Biochemist: The target is the transposase InsH N-terminal domain-containing protein from Clostridia.

Target sequence: MLGAWRSHSDYQSFLVENIQPIYASDKNRVLQFSEALSKLYNLDLDVLKPVLEPYYSNTGSPAKNQPEVFRSFVLMSLLKCHSITKWVYMLHHDDLLCYMIGVSPDNIPGVGTHYDLINRL

Starting nanobody, numbered sequentially: QVQLVESGGGLVQAGGSLRLSCAASGYTSSIVYDGWYRQAPGKERELVAGIIVISGKTYYADSVKGRFTISRDNAKNTVYLQMNSLKPEDTAVYYCAALVARYIWYDYWGQGTQVTVSS

Structure prediction before any mutation:
């Protein structure tokens, strides 16, 4: 079943909250992703929640962080990364990428979590 | 384009107060974040206070917490920095900046306003 779902506006606040100190110290690090930031900032996933719900079983542990995993695939595509294993490695090595998908660096979705979303859809 | 115009700087004695204003014009509906930064001679520019437009959530450098207050008048597209209990260490050029989200993310900066706090 679907677990906790961070709303689009809460994601937008999270993103700006976490990137502003990086922007303050090294603005070019943030602005190199200017196009991806705009696309992710404006991607409203809240309308997808009722559409996605039938693909989740009513038993077992709730599937948490699903909008974040979805954004992970979007960002992976925008950066032209074609390997989930390489992509998860990149997430573990760049806190800015983590914030862009909507997670803190200590809560990164693993390789298995990414494949779980693919296998549901 | 966003244009930022700062005002309210000046000379003040320690313990005094100043209020800085930053008026934005142009594509102001795309501003997602406003910040006040400062730079003292020979030092790096540092964040003083920030405000997230959509939520109103505010952030402060530890050195100014409890003394400075950032606020935003969304109808006037103006951000303010109320500076109380000023110290000589607060002497710097103060800049406002806006982070703008349109097709790409861009930043815009004001010209700076001098704040001098005499002991």
């Amino acid at each position: 079943m679907l677990g906790a779902w961070r709303s689009h506006s809460d994601y937008q606040s999270f993103l700006v909250e976490n990137i502003q100190p990086i922007y303050a110290s090294d603005k070019n690090r943030v602005l190199q992703f200017s196009e991806a930031l705009s696309k992710l900032y404006n991607l409203d996933l809240d309308v997808l929640k009722p559409v996605l719900e039938p693909y989740y079983s009513n038993t077992g542990s709730p599937a948490k962080n699903q909008p974040e995993v979805f954004r992970s695939f979007v960002l992976m595509s925008l950066l032209k990364c074609h390997s989930i294993t390489k992509w998860v490695y990149m997430l573990h090595h760049d806190d800015l990428l983590c914030y862009m998908i909507g997670v803190s660096p200590d809560n990164i979705p693993g390789v298995g979590t990414h494949y779980d979303l693919i296998n549901r859809l | 384009q966003v244009q930022l115009v700062e005002s309210g700087g000046g000379l003040v004695q320690a313990g005094g107060s100043l209020r800085l204003s930053c008026a934005a014009s142009g594509y102001t509906s795309s501003i997602v974040y406003d910040g006040w930064y400062r730079q003292a001679p020979g030092k790096e520019r540092e964040l003083v206070a920030g405000i997230i437009v959509i939520s109103g959530k505010t952030y402060y450098a530890d050195s100014v917490k409890g003394r400075f207050t950032i606020s935003r008048d969304n109808a006037k597209n103006t951000v303010y920095l109320q500076m109380n209990s000023l110290k000589p260490e607060d002497t710097a050029v103060y800049y406002c900046a806006a982070l703008v989200a349109r097709y790409i993310w861009y930043d815009y900066w004001g010209q700076g306003t001098q704040v001098t706090v005499s002991s």

Structural biologist: Every structure and effect here is computed by a prediction model, not measured.

Biochemist: How does changing the nanobody's Ala101 to Leu, in CDR3, affect binding?

Structural biologist: Predicted binding stays about as it is, so Ala stays. Ala101 has no steady partner, while Leu reaches the target's Ser38 and Tyr41. Losses elsewhere, including the hydrogen bond from binder Tyr33 to target Gln20, may offset that gain.

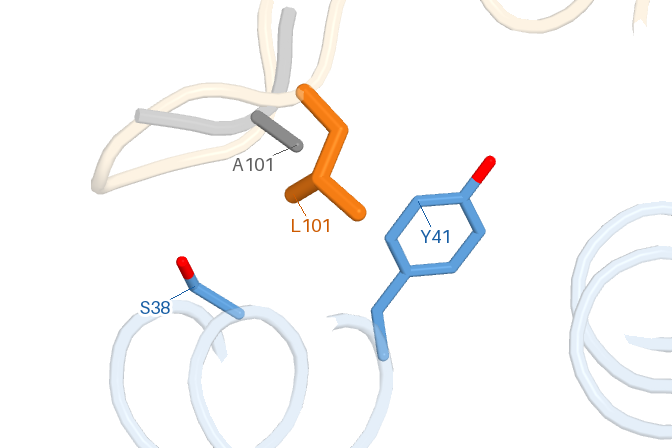
Ala101 to Leu near Ser38 and Tyr41, with the old side chain gray, the new one orange and target residues blue. The close-ups each come from a single predicted structure, whose polar contacts are dashed; the discussion ignores those that don't recur across predictions.

Biochemist: Which binds more tightly, the starting design or a mutant with Ile104 to Arg in CDR3?

Structural biologist: The mutant, by prediction, so Arg104 is carried forward. Both side chains lie against the target's Ser34 and Glu35. A positive charge plausibly suits that polar, acidic spot better than a hydrocarbon, though no salt bridge appears.

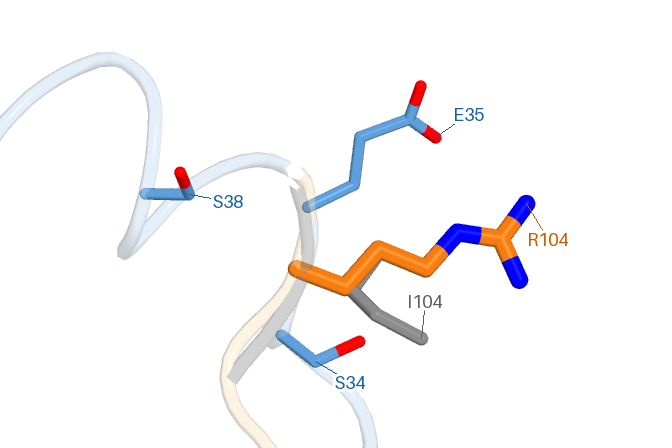
Ile104 to Arg beside target Ser34, Glu35 and Ser38.

Biochemist: Is Ile54 to Ser in CDR2, with Leu99 to Ala in CDR3, deleterious?

Structural biologist: Yes, severely so in the prediction. Ile54 covers the target's Ser9, Gln12 and Ser13, where Ser offers only a hydrogen bond to Gln12. Ala99 loses leucine's contact with target Tyr23. Both remove hydrophobic surface, and either could be responsible.

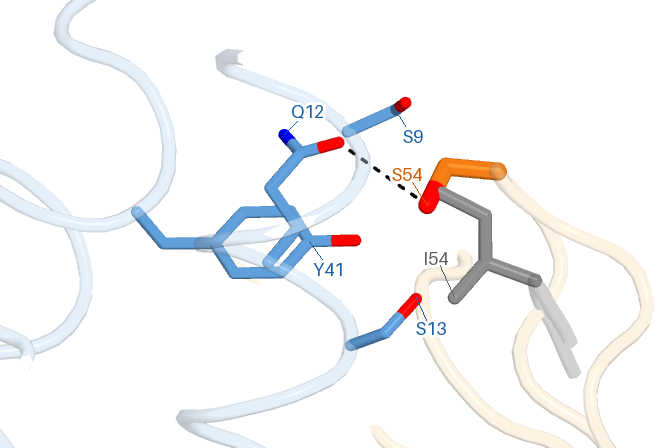
Ile54 to Ser with target Ser9, Gln12 and Ser13.

Biochemist: What does Ile52 to Gly, in CDR2, do?

Structural biologist: It erodes predicted binding. Ile52 rests on the target's Val16 and Glu17, and Gly has no side chain to fill that space. A new hydrogen bond from binder Ser55 to Glu17 apparently cannot compensate.

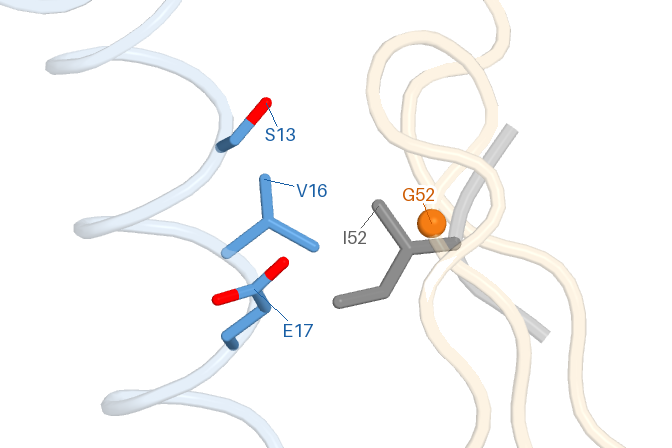
Ile52 to Gly near target Ser13, Val16 and Glu17.

Biochemist: How does Ala101 to Leu with Arg104 to Lys compare with the best design so far?

Structural biologist: Their predicted binding looks equivalent, so neither change is kept. Leu101 extends alanine's contact with target Tyr41 to Leu37 and Ser38. Lys104 keeps the positive charge and still touches target Ser34, but leaves Glu35. Gains and losses may cancel.

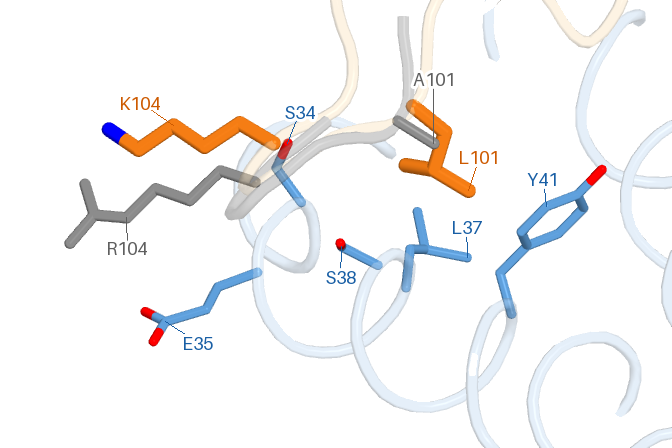
Arg104 to Lys and Ala101 to Leu along target Ser34, Glu35, Leu37, Ser38 and Tyr41.

Biochemist: Does Ser55 to Ile with Tyr59 to Met, both in CDR2, hurt binding?

Structural biologist: Yes, the predicted loss is large. Beforehand, Ser55 grazes the target's Ser13 and Glu17, and Tyr59 leans on Gln20. The mutant has no reliably placed complex, so its contacts cannot tell us why.

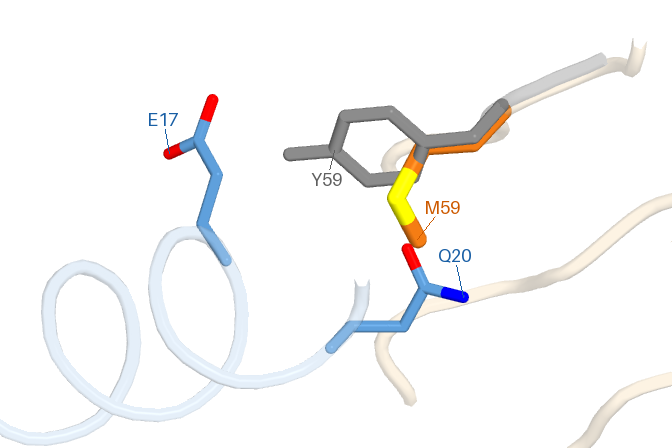
Tyr59 to Met with target Glu17 and Gln20.

Biochemist: What is the effect of Tyr33 to Thr in CDR1, with Trp105 to Tyr in CDR3?

Structural biologist: Predicted binding is essentially unchanged, and the pair is set aside. Thr33 only brushes the target's Val16 and Gln20, losing tyrosine's hydrogen bond to Gln20. Tyr105 trades target Leu15, Ser38 and Tyr41 for Ile19 and Val30, while holding Ser34 and Leu37. That largely hydrophobic patch seems able to take another ring.

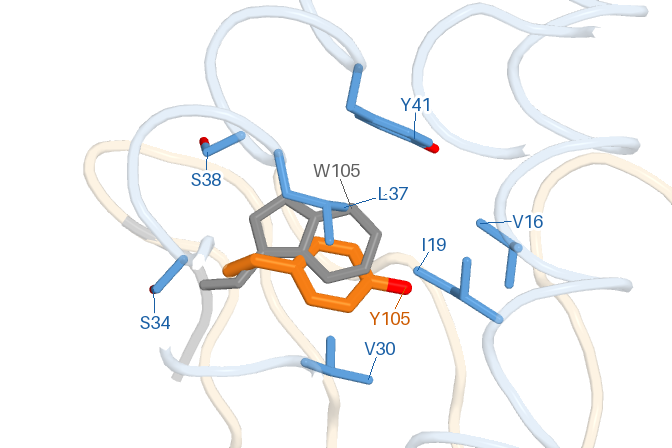
Trp105 to Tyr among target Ile19, Val30, Ser34, Leu37, Ser38 and Tyr41.

Biochemist: Which binds better, the best design so far or Ile54 to Ser with Leu99 to Phe?

Structural biologist: The best design so far, in the model. Phe99 preserves the contact with target Tyr23, but Ser54 gives up Ser9 and Ser13 and scarcely reaches Gln12. The drop is smaller than with Ala99 alongside Ser54, which suggests that bulk at 99 helps.

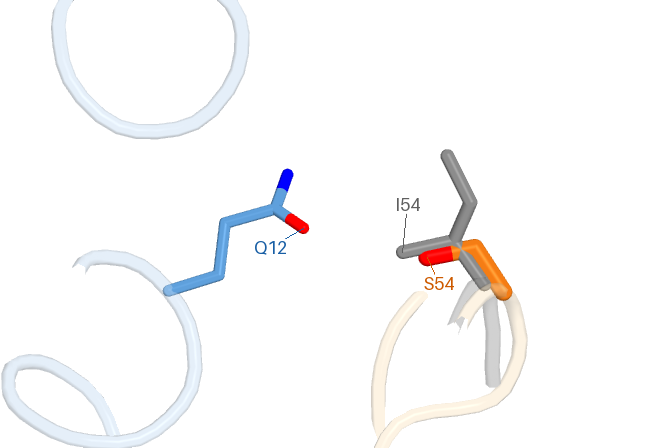
Ile54 to Ser near target Gln12, with the old binder laid onto the new pose.

Biochemist: Is Ser55 to Asp deleterious?

Structural biologist: No, it is predicted to be neutral, and Ser remains. Asp turns a glancing contact with the target's Ser13 and Glu17 into a hydrogen bond to Ser13. Placing an acid near Glu17 may cancel the benefit.

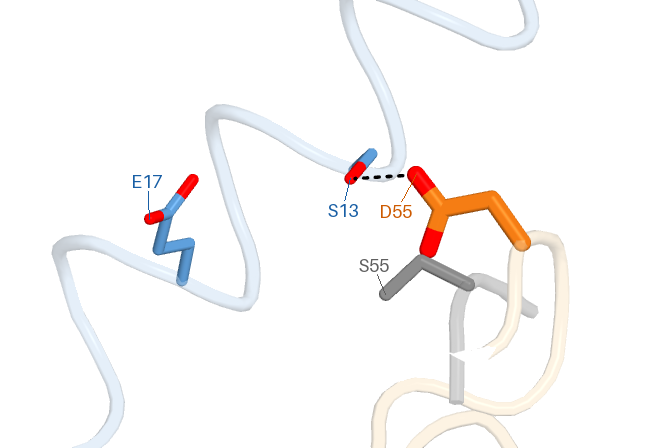
Ser55 to Asp beside target Ser13 and Glu17.

Biochemist: How does Tyr59 to Val, with Asp107 to Trp in CDR3, change binding?

Structural biologist: It is expected to weaken it. Val59 mostly withdraws from target Gln20. Trp107 lies against Gln20 and Tyr23, but forfeits aspartate's hydrogen bond to Tyr23 and salt bridge with target Lys27. Losing that charge pair is a plausible cost, though the changes aren't separated.

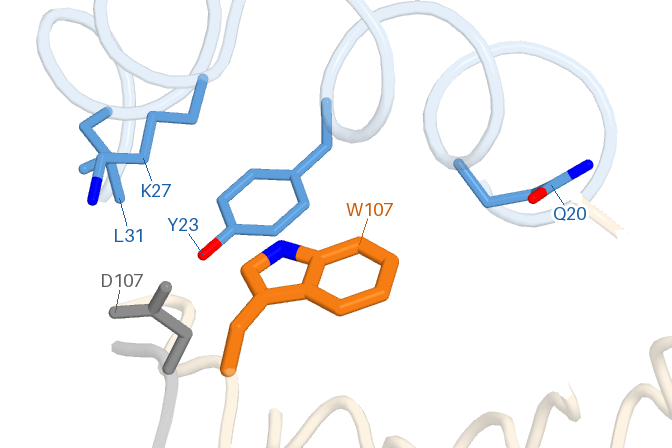
Asp107 to Trp with target Gln20, Tyr23 and Lys27.

Biochemist: And Arg102 to Gly with Trp105 to Leu, both in CDR3, against the best design so far?

Structural biologist: The mutant is predicted to bind more tightly, so both changes are carried forward. Position 102 hydrogen-bonds to target Ser38 through its backbone, which Gly does too. Leu105 keeps the backbone bond to target Ser34 and touches Ser34 and Leu37, but releases Leu15, Ser38 and Tyr41. Binder Arg104 gains a hydrogen bond to Ser34. Perhaps the trimmed loop seats more easily; the contacts alone don't explain the gain.

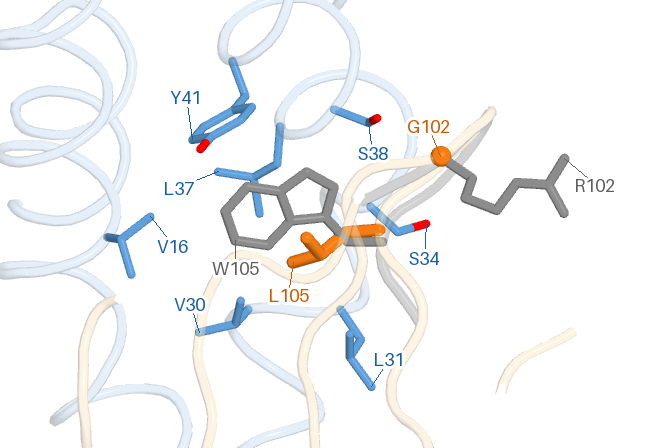
Trp105 to Leu and Arg102 to Gly near target Ser34, Leu37, Ser38 and Tyr41.

Biochemist: Is Tyr33 to Gln with Ala101 to Arg harmful?

Structural biologist: Yes, predicted binding falls sharply. In the best design so far, Tyr33 touches the target's Val16 and hydrogen-bonds to Gln20, while Ala101 sits against Tyr41 with a backbone bond to Asn42. Arg might crowd that spot, but the model cannot place this mutant with confidence, so the cause is open.

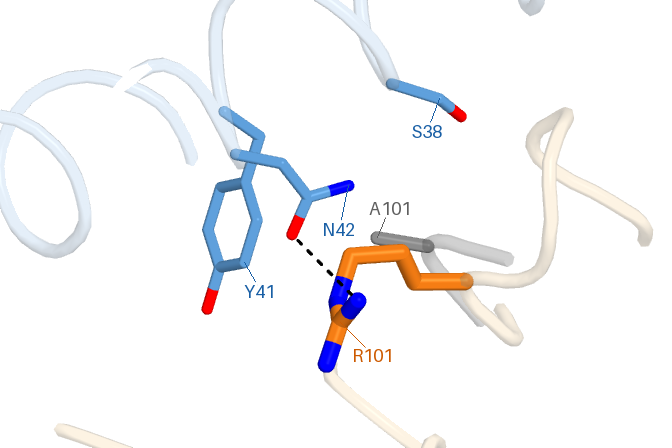
Ala101 to Arg with target Ser38, Tyr41 and Asn42.

Biochemist: What does Ala101 to Leu alone do in this background?

Structural biologist: Here it lowers predicted binding. Leu again reaches the target's Leu37, Ser38 and Tyr41, but the backbone bond to Asn42 disappears, as does binder Leu105's contact with Leu37. The earlier backgrounds had no such bond to lose, which may be why they tolerated Leu.

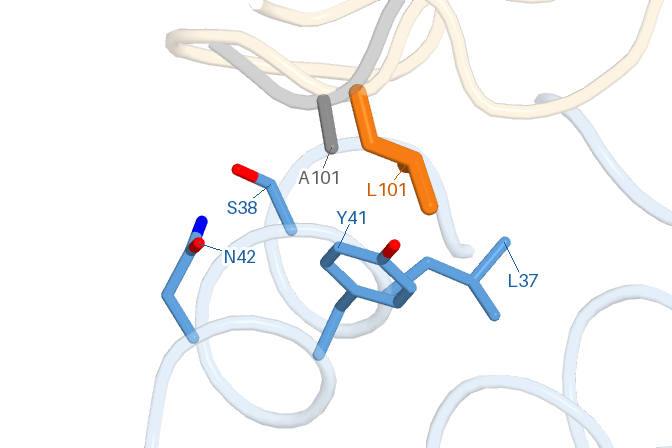
Ala101 to Leu beside target Leu37, Ser38, Tyr41 and Asn42.

Biochemist: Which is tighter, Tyr59 to Asn with Leu99 to Ala, or the best design so far?

Structural biologist: The latter, by prediction. Tyr59 spans the target's Glu17 and Gln20, whereas Asn just skims Gln20. Ala99 again falls short of target Tyr23. Both side chains probably need their length, though I cannot divide the loss between them.

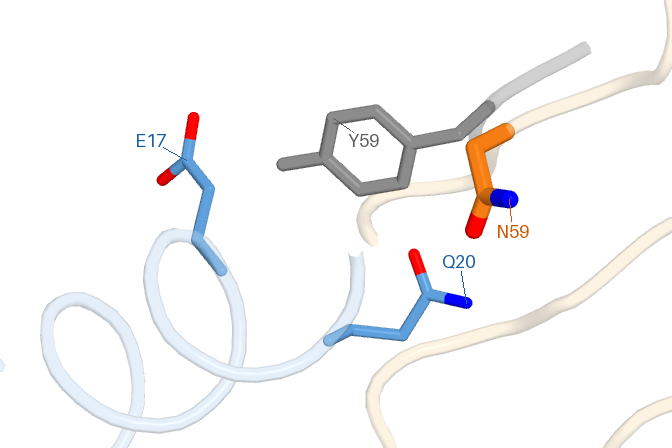
Tyr59 to Asn near target Glu17 and Gln20.

Biochemist: Is Tyr33 to Trp with Gly102 to Glu deleterious?

Structural biologist: Yes, strongly, in the model. Trp33 still covers the target's Val16 and Gln20 but loses the hydrogen bond to Gln20. Glu102 retains the backbone bond to target Ser38. The Thr33 mutant lost the Gln20 bond without a net penalty, so tryptophan's bulk or the new acid may matter more.

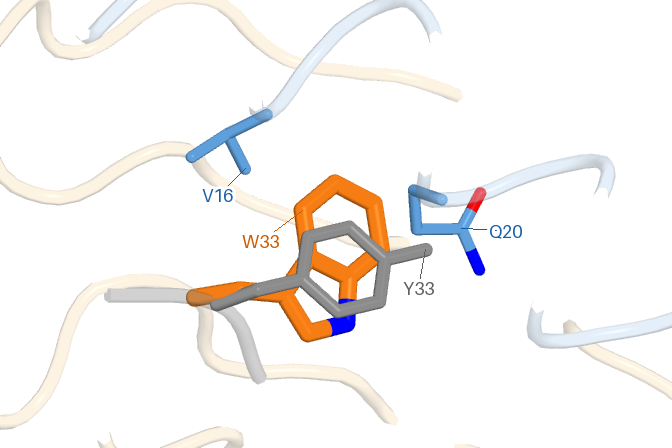
Tyr33 to Trp against target Val16 and Gln20.

Biochemist: What happens with Val32 to Ala in CDR1 and Gly102 to Arg?

Structural biologist: Predicted binding weakens. Val32 bridges the target's Val16 and Tyr41, and Ala reaches only Tyr41. Arg102 merely brushes target Ser38 and Asn42, without glycine's backbone bond to Ser38. Arg made that bond in earlier designs, so it isn't inherently incompatible, and either change could contribute.

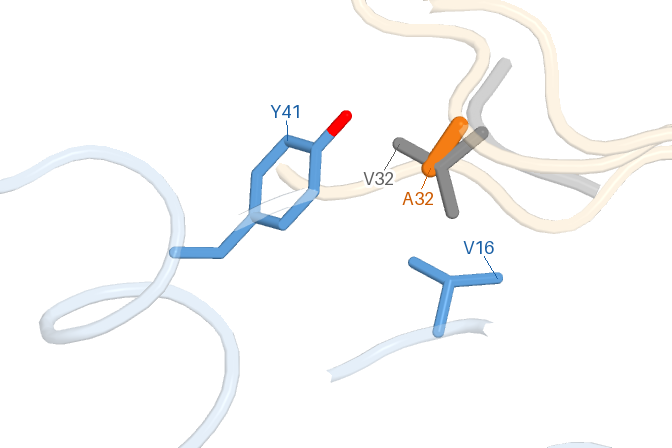
Val32 to Ala with target Val16 and Tyr41.

Biochemist: How does Leu105 to Phe with Asp107 to Glu compare with the best design so far?

Structural biologist: The mutant has the tighter predicted binding, and both changes are kept. Phe105 holds the target's Ser34 and Leu37 and regains Ser38 and Tyr41. Glu107 preserves the hydrogen bond to target Tyr23 and the salt bridge with Lys27, and now lies along that lysine. Fuller hydrophobic filling, a longer acid or both could be helping.

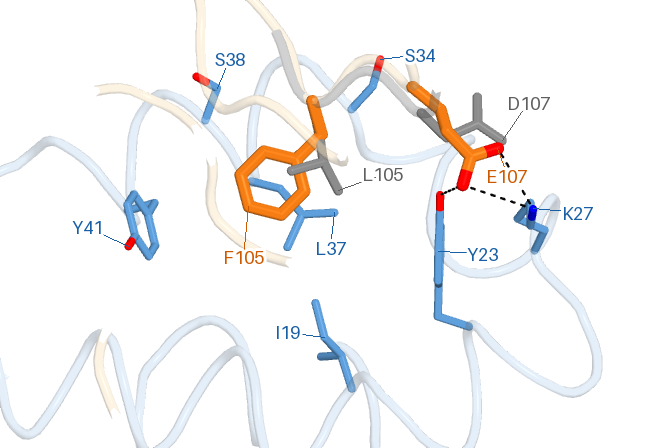
Leu105 to Phe and Asp107 to Glu with target Tyr23, Lys27, Ser34, Leu37, Ser38 and Tyr41.

Biochemist: Is Tyr103 to Asp with Phe105 to Ile, both in CDR3, deleterious?

Structural biologist: Yes, according to the prediction. Position 103 hardly touches the target's Glu35 and Ser38 either way, but Asp brings a like charge near Glu35. Ile105 picks up target Leu31 and loses Tyr41. Repulsion or the missing ring could account for it.

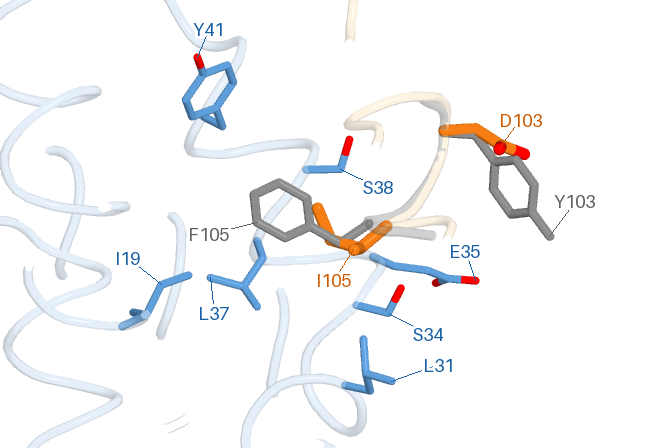
Phe105 to Ile and Tyr103 to Asp near target Leu31, Ser34, Glu35, Leu37, Ser38 and Tyr41.

Biochemist: Which design is best overall?

Structural biologist: The one that differs from the start by Arg102 to Gly, Ile104 to Arg, Trp105 to Phe and Asp107 to Glu, all in CDR3. Its predicted binding is far better, and its interface is modelled confidently.

Final sequence: QVQLVESGGGLVQAGGSLRLSCAASGYTSSIVYDGWYRQAPGKERELVAGIIVISGKTYYADSVKGRFTISRDNAKNTVYLQMNSLKPEDTAVYYCAALVAGYRFYEYWGQGTQVTVSS

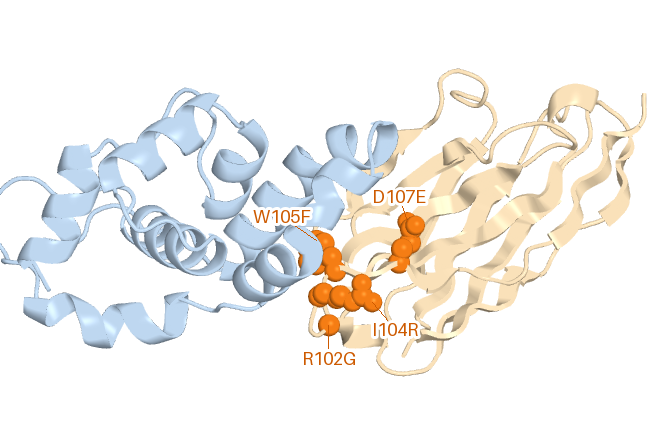
The final complex, with the target pale blue, the binder pale orange and side chains that differ from the start as orange spheres.

Biochemist: What does this target want from a binder?

Structural biologist: The predictions favor hydrophobic side chains laid along its helices: binder Ile52 on target Val16 and Glu17, Ile54 on Ser9, Gln12 and Ser13, Val32 between Val16 and Tyr41, and Leu99 on Tyr23. The binder's Tyr33 and Tyr59 both meet target Gln20.

In CDR3, they favor small residues at 101 and 102, whose backbones bond to target Asn42 and Ser38. Position 105 does best in the design with Phe, which covers target Leu37 and Tyr41 while its backbone bonds to Ser34. Complementary charges flank it, with Arg104 by target Glu35 and an acid at 107 pairing with Lys27.

They disfavor shrinking the hydrophobic contacts, enlarging 101 once it bonds to Asn42, removing the acid at 107, and adding acids at 102 or 103. Only the lessons at 52, 101 and 104 rest on single changes; the others come from pairs and are less certain.